Q: The target is the ascorbate-specific PTS system EIIA component from Anaerolineae.

Target sequence: MKLDELLIPDAIQAKLDLSTIDQTIQKAGELLVAAGAVEQRYIQGMKNTLKMVGPYFVIAPGIALLHARPEDGVIKSSLALVTLKRPIPFGHSTNDPVDLVFALAATDKNSHVEALAELAGYLSEEEFLQLLRGSGDTSSLKESIHFYIGKRK

Starting minibinder: PSPAARRRQARELERIAERMARRLRRRYPPTTRRQRRRLARALRIAAGFVPQLAVMFYGAGPELLRALERLLERVFVARYE

A model of the two together, with the target as the first chain:
């Protein structure tokens, strides 16, 4: 499944003024719920997964990936993106603080792996990261992502 | 299962991932400096997913290893462009 199919426009929000990890998980999960991608219980699923993974959900400098298991109430494979106005320390020794937060839902373990592989390609591109960090509002962020995905194809 | 057991599994999985990556590099060798640099960045991102895969596939060891190999292979193939 390609990034433009995973990334739900209504689940993208830029430069949110959040203060804590919990607020960030809650907000990212609420975007997925409102988009019809996950059931409400997925939010607690992500919080539980964070407890088990610890700081390792911060996967690269400034980047966190939130997820839970398909069994935690995924309706359709989807990705939410929240960028933070003020970076938040998430507890990772070298990758903190976090300003880019992805929340992934996948309908099955295979779809989850495919989504991770797709995401790894984009996150390895410095131009993409600069675009995410440079977009100051939700409309600009959505437009820039859409244009970048089209150009990369 | 304990948090310590999960961390031990994650470290073991990382060692396995390194061996898989060496095998995949022989099968899908990067041929340009750009490809080598892009692959290195993508592998660092993929390595960040390993602890999360260990949690997601808890109790499904053979399935976990297949998932890890599939993730890494997609990373190697994606640089094919």
């Amino acid at each position: 499944m390609k990034l433009d199919e995973l990334l739900i426009p209504d689940a993208i929000q830029a430069k949110l003024d959040l203060s804590t990890i919990d607020q960030t998980i809650q907000k990212a999960g609420e975007l997925l719920v409102a988009a019809g991608a996950v059931e409400q219980r997925y939010i607690q699923g992500m919080k539980n997964t964070l407890k088990m993974v610890g700081p390792y959900f911060v996967i690269a400098p400034g980047i966190a990936l939130l997820h839970a298991r398909p069994e935690d109430g995924v309706i359709k494979s989807s990705l939410a993106l929240v960028t933070l106005k003020r970076p938040i320390p998430f507890g990772h020794s070298t990758n903190d603080p976090v300003d880019l937060v992805f929340a992934l839902a996948a309908t099955d373990k295979n779809s989850h792996v495919e989504a991770l592989a797709e995401l790894a390609g984009y996150l390895s591109e410095e131009e993409f990261l600069q675009l995410l960090r440079g977009s100051g509002d939700t409309s600009s962020l959505k437009e820039s992502i859409h244009f970048y995905i089209g150009k990369r194809k | 299962p304990s948090p310590a057991a999960r961390r031990r599994q994650a470290r073991e999985l990382e060692r396995i991932a390194e061996r898989m990556a060496r095998r995949l590099r022989r099968r899908y060798p990067p041929t340009t400096r750009r490809q080598r640099r892009r692959l290195a960045r993508a592998l660092r991102i993929a390595a960040g997913f390993v602890p999360q895969l260990a949690v997601m596939f808890y109790g499904a060891g053979p399935e976990l290893l297949r998932a890890l190999e599939r993730l890494l292979e997609r990373v190697f193939v994606a640089r094919y462009e």

A: All structures and shifts in binding described here are computed, not measured.

Q: The first step changes the binder's alanine 42 to glutamate and phenylalanine 49 to isoleucine, both in helix 2. Ala42 grazes the target's Ala120 and Ser124, while Phe49 lies against Ile59, Leu65, Leu116 and Ala120. What happens?

A: The modelled interaction gets much weaker, so the starting design remains the template. Glu42 meets the target's Ser124, but Ile49 misses Ala120, perhaps underfilling this hydrophobic patch.

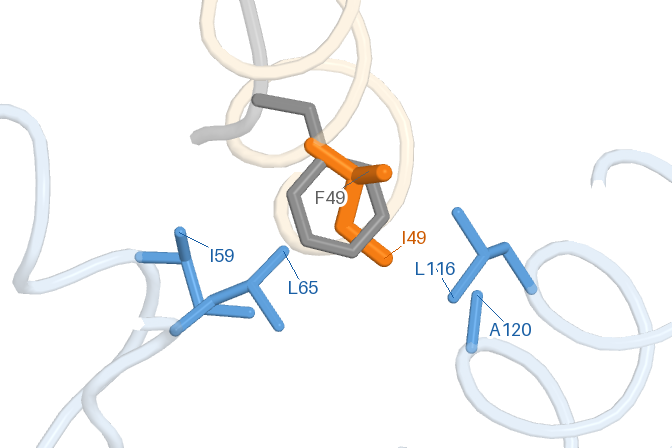
Phenylalanine 49 to isoleucine (old side chain gray, new orange), with the target's Ile59, Leu65, Leu116 and Ala120 in blue. In every panel, a dashed line is a polar contact in that particular model; the description keeps to bonds found in a majority of the models.

Q: What about glycine 48 to alanine with phenylalanine 49 to methionine? Gly48 skims the target's Tyr56 and Ile59.

A: The modelled interaction weakens. Ala48 presses on the target's Ile59, while Met49 keeps only Leu116 and Ala120. A flexible chain may cover the patch less well than a ring.

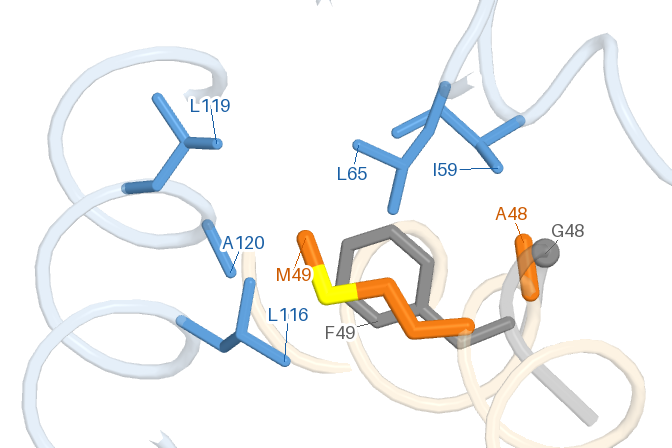
Glycine 48 to alanine and phenylalanine 49 to methionine, near target Ile59 and Leu116.

Q: In helix 3, Glu63 forms a salt bridge with the target's Lys109, and Leu71 touches Leu116 and Ala117. And with glutamate 63 to alanine and leucine 71 to isoleucine?

A: The pair makes the modelled interaction weaker. The bridge disappears and Ile71 reaches only the target's Ala117; either loss could matter.

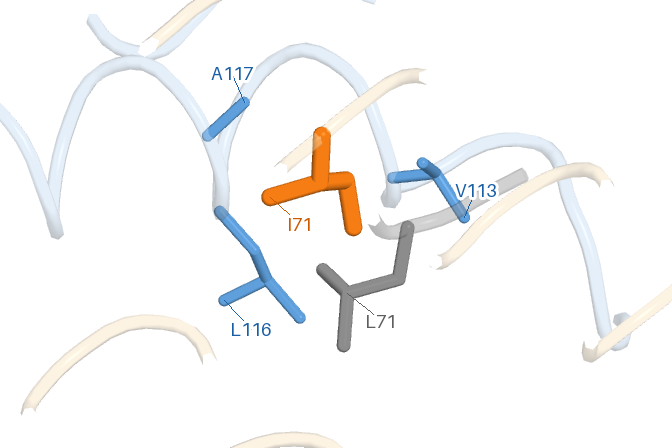
Leucine 71 to isoleucine, beside target Leu116 and Ala117.

Q: Next come isoleucine 45 to threonine and glutamate 63 to serine. Besides that bridge, this involves Ile45's contact with the target's Ala120 and Leu123.

A: The modelled interaction is far weaker, with no reliable placement of the binder. New contacts cannot be read, though a smaller, polar threonine plausibly suits that nonpolar surface poorly.

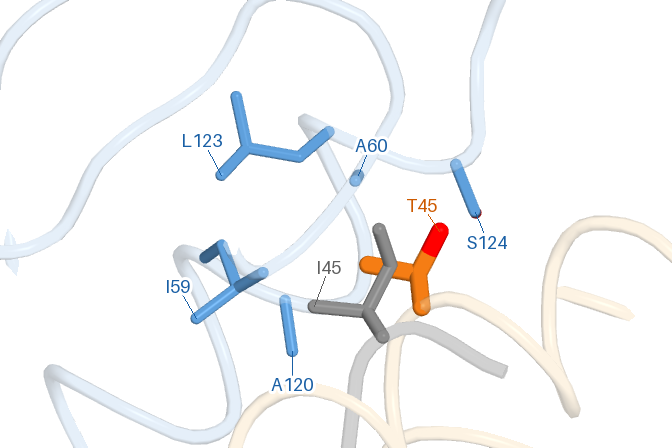
Isoleucine 45 to threonine, with target Ala120 and Leu123.

Q: How about arginine 41 to threonine and alanine 67 to serine? Arg41 rests on the target's Ser124, and Ala67 brushes Val113.

A: They weaken the modelled interaction sharply. Both new residues keep those neighbours, and the binder's Arg70 loses its salt bridge to the target's Glu114, but the cause is unclear.

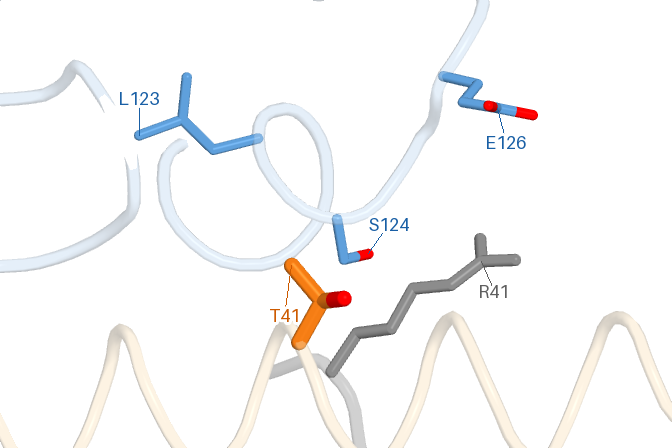
Arginine 41 to threonine, near target Leu123 and Ser124.

Q: Now glutamine 52 to histidine and tyrosine 58 to glutamate. Gln52 touches the target's Leu65 and His67, hydrogen-bonding to Leu65's backbone; Tyr58, in a loop, just reaches Arg69.

A: The modelled interaction gets stronger, and this becomes the template. His52 sits against the target's His67, Leu104 and His112, hydrogen-bonding to His112. Glu58 lands near the like-charged target Glu71, so the polar ring seems the likelier help.

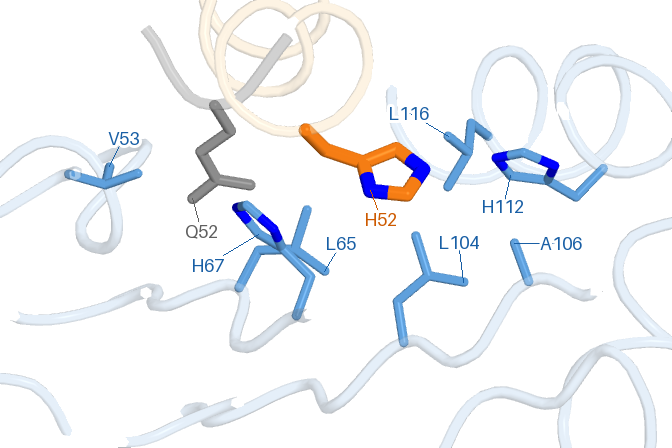
Glutamine 52 to histidine, among target His67, Leu104 and His112.

Q: What of phenylalanine 57 to leucine and arginine 70 to glutamate? Phe57 leans on the target's Lys109; Arg70 touches Val113 and hydrogen-bonds to Asn110's backbone.

A: A stronger modelled interaction results, and the template takes both changes. Leu57 and Glu70 keep the target's Lys109 and Val113 respectively, but the hydrogen bond goes. These contacts leave the gain unexplained.

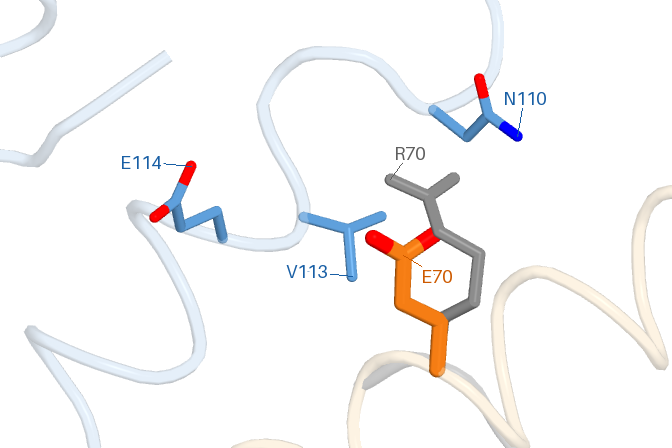
Arginine 70 to glutamate, near target Asn110, Val113 and Glu114.

Q: Suppose we take phenylalanine 49 to methionine and histidine 52 to methionine. Phe49 now also reaches the target's Leu119, and His52 bonds to His112.

A: The modelled interaction gets weaker. Met49 lets go of the target's Leu65, and Met52 finds hydrophobic contacts but loses the hydrogen bond. Packing alone may not replace it.

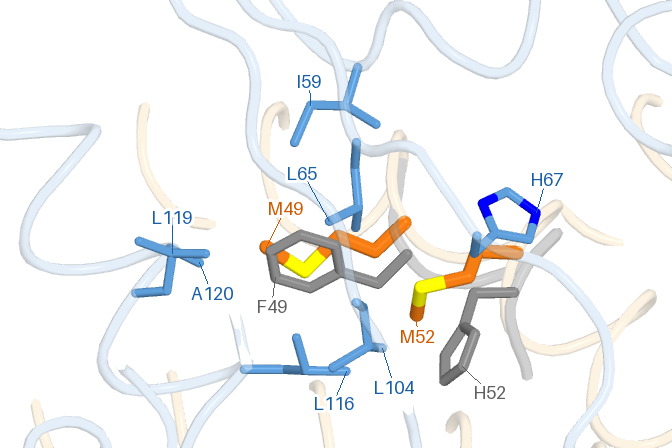
Phenylalanine 49 and histidine 52 to methionine, near target Leu65, His67 and Leu104.

Q: And glycine 48 to alanine with leucine 57 to phenylalanine? Gly48 is just within reach of the target's Ile59, and Leu57 touches Lys109.

A: Here the modelled interaction is much weaker. Phe57 keeps the target's Lys109, while Ala48 meets Ile59 and Phe49 loses Leu119. The added methyl may crowd a close approach.

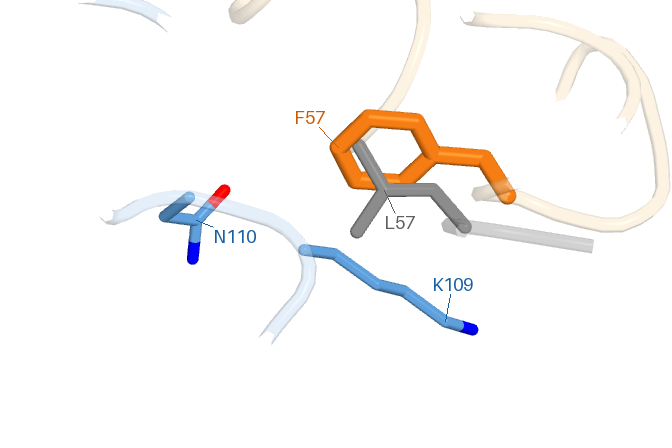
Leucine 57 to phenylalanine, beside target Lys109 and Asn110.

Q: How do glycine 48 to alanine and phenylalanine 49 to methionine fare on this template, where both old residues meet the target's Ile59?

A: The modelled interaction weakens greatly. Met49 holds only the target's Leu116 and Ala120, and His52 loses Leu104 and its bond to His112. The disturbance seems to spread along helix 2.

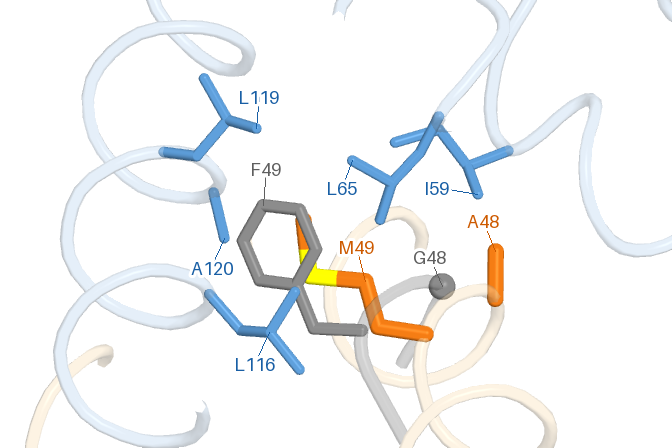
Glycine 48 to alanine and phenylalanine 49 to methionine, with target Ile59, Leu65 and Leu119.

Q: Arg38 pairs with the target's Glu125, near the like-charged Arg152, and Glu63 pairs with Lys109. What follows from arginine 38 to lysine and glutamate 63 to glutamine?

A: The modelled interaction is essentially unchanged, and the template stays. Lys38 preserves its salt bridge while Gln63 forms none, suggesting the bridge to the target's Lys109 is dispensable.

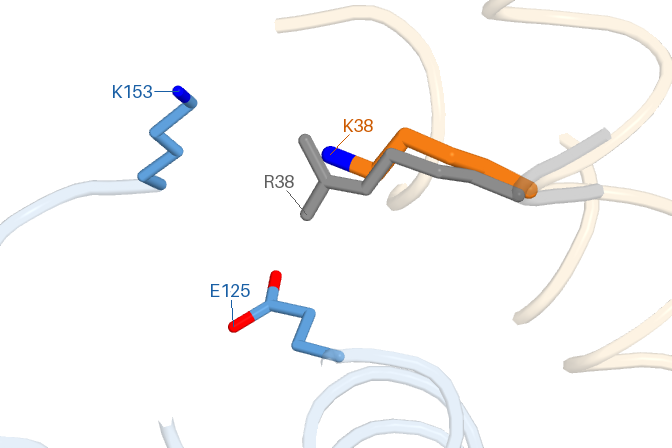
Arginine 38 to lysine, next to target Glu125.

Q: In helix 1, neither Glu14 nor Arg25 has a lasting target contact. What about glutamate 14 to glutamine and arginine 25 to glutamate?

A: The modelled interaction gets far weaker. Gln14 grazes the target's Tyr56, Glu25 touches nothing steadily, and the binder's Arg74 leaves the target's Ala117. So little change hardly explains the drop.

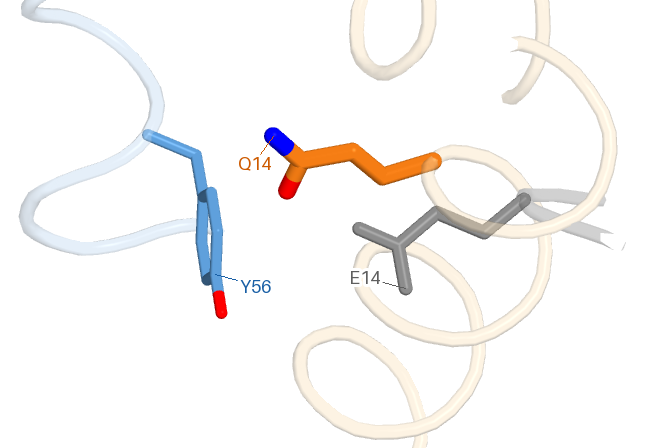
Glutamate 14 to glutamine, near target Tyr56.

Q: Then alanine 42 to valine and glutamate 70 to lysine? Ala42 skims the target's Ala120 and Ser124, and Glu70 rests on Val113.

A: That leaves a much weaker modelled interaction. Lys70 gains a salt bridge to the target's Glu114, but the binder shifts and His52 loses Leu104 and His112. The displacement may outweigh the new bridge.

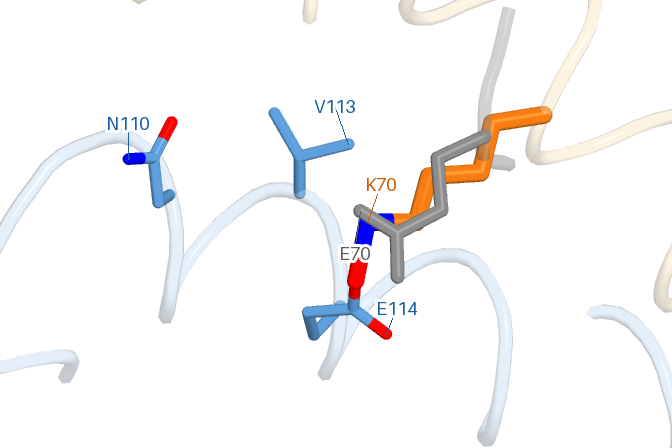
Glutamate 70 to lysine, with target Val113 and Glu114.

Q: Consider arginine 38 to leucine and methionine 56 to glutamine. Arg38 bridges to the target's Glu125, and Met56 lies on Pro70 and Ala106.

A: The modelled interaction weakens substantially. Leu38 cannot form the bridge, and Gln56 trades the target's Ala106 for a hydrogen bond to Asp108's backbone. Lost charge pairing or lost hydrophobic contact could be responsible.

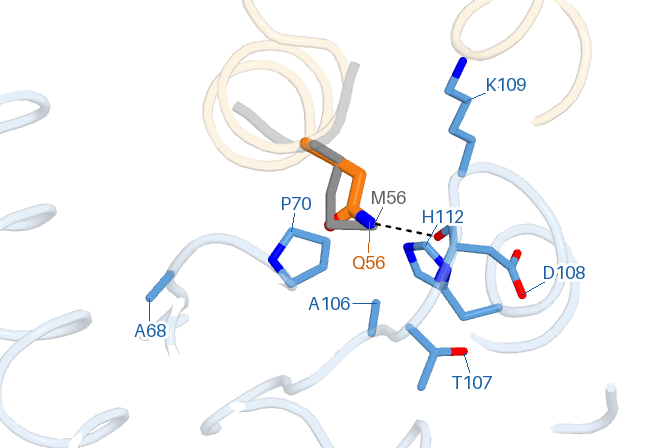
Methionine 56 to glutamine, among target Pro70, Ala106 and Asp108.

Q: What about glycine 48 to aspartate and phenylalanine 49 to leucine, where the old residues face the target's Ile59 and its hydrophobic neighbours?

A: Much weaker is the verdict on the modelled interaction. Asp48 puts a charge against the target's Ile59, Leu49 keeps only Ile59 and Leu116, and His52's bond to His112 breaks. Both substitutions look poorly matched to this patch.

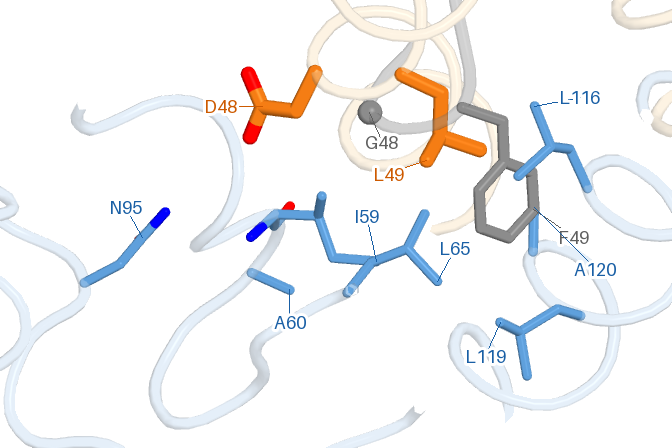
Glycine 48 to aspartate and phenylalanine 49 to leucine, near target Ile59, Leu65 and Leu116.

Q: Next, alanine 10 to phenylalanine and leucine 57 to phenylalanine. Ala10, in helix 1, has no regular target contact; Leu57 touches the target's Lys109.

A: The modelled interaction gets stronger, giving a new template. Phe10 reaches the target's Val53 and Tyr56, and the binder's Arg7 and Pro51 also settle on Tyr56. Since Phe57 merely keeps its predecessor's contact, the new hydrophobic patch probably matters more.

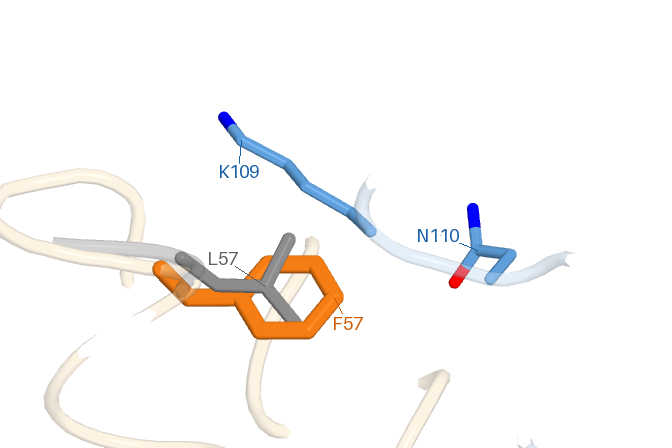
Leucine 57 to phenylalanine, with target Lys109 and Asn110.

Q: And arginine 41 to leucine with alanine 42 to proline? Arg41 hydrogen-bonds to the backbone of the target's Ser124, which Ala42 brushes along with Ala120 and Gly121.

A: These make the modelled interaction weaker. Both new residues touch the target's Ser124, but the hydrogen bond is gone, and proline may strain the helix.

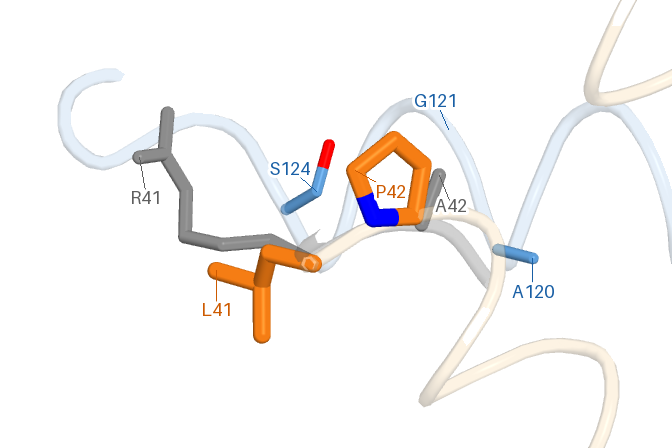
Arginine 41 to leucine and alanine 42 to proline, near target Ala120 and Ser124.

Q: What about arginine 6 to proline and histidine 52 to leucine? Arg6 grazes the target's Met52, while the binder's His52 contacts His67, Leu104 and His112.

A: The modelled interaction weakens. Pro6 still grazes the target's Met52; Leu52 keeps His67 and Leu104 but loses His112, again suggesting that hydrogen bond has value.

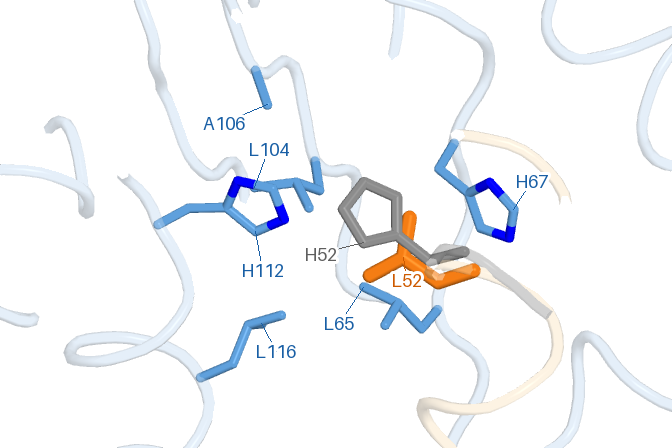
Histidine 52 to leucine, among target His67, Leu104 and His112.

Q: Which design comes out best?

A: The template carrying Phe10, His52, Glu58 and Glu70, with Phe57 restored. Its modelled interaction is far stronger than the start's, and its interface is confidently predicted.

Best design: PSPAARRRQFRELERIAERMARRLRRRYPPTTRRQRRRLARALRIAAGFVPHLAVMFEGAGPELLRALEELLERVFVARYE

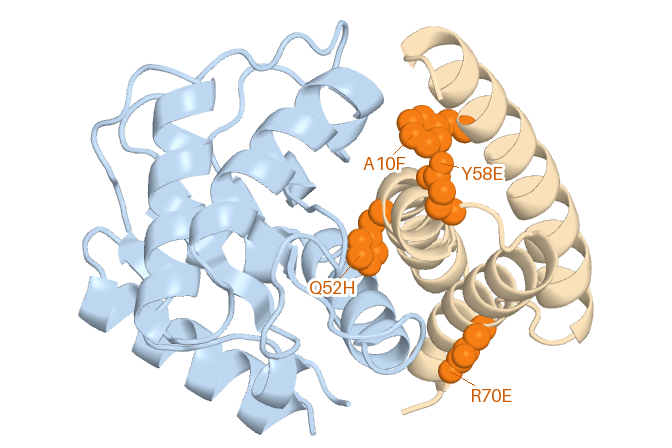
The whole final complex, target pale blue and binder pale orange, with side chains that differ from the start as orange spheres.

Q: What does this target want from a binder?

A: Changes came in pairs, so individual roles are inferred. The predictions favor a hydrophobic centre: Phe49 on the target's Ile59, Leu65, Leu116, Leu119 and Ala120, supported by Ile45 and Leu71, with glycine at 48 leaving room. They favor a hydrogen-bonding ring at 52 facing the target's His112, and an aromatic at 10 against its Val53 and Tyr56.

Around these, they favor a positive residue at 38 for the target's Glu125, arginine at 41, alanine at 42 and methionine at 56. They disfavor side chains at 48, aliphatic replacements at 49 or 52, and new salt bridges that come with a displaced central helix.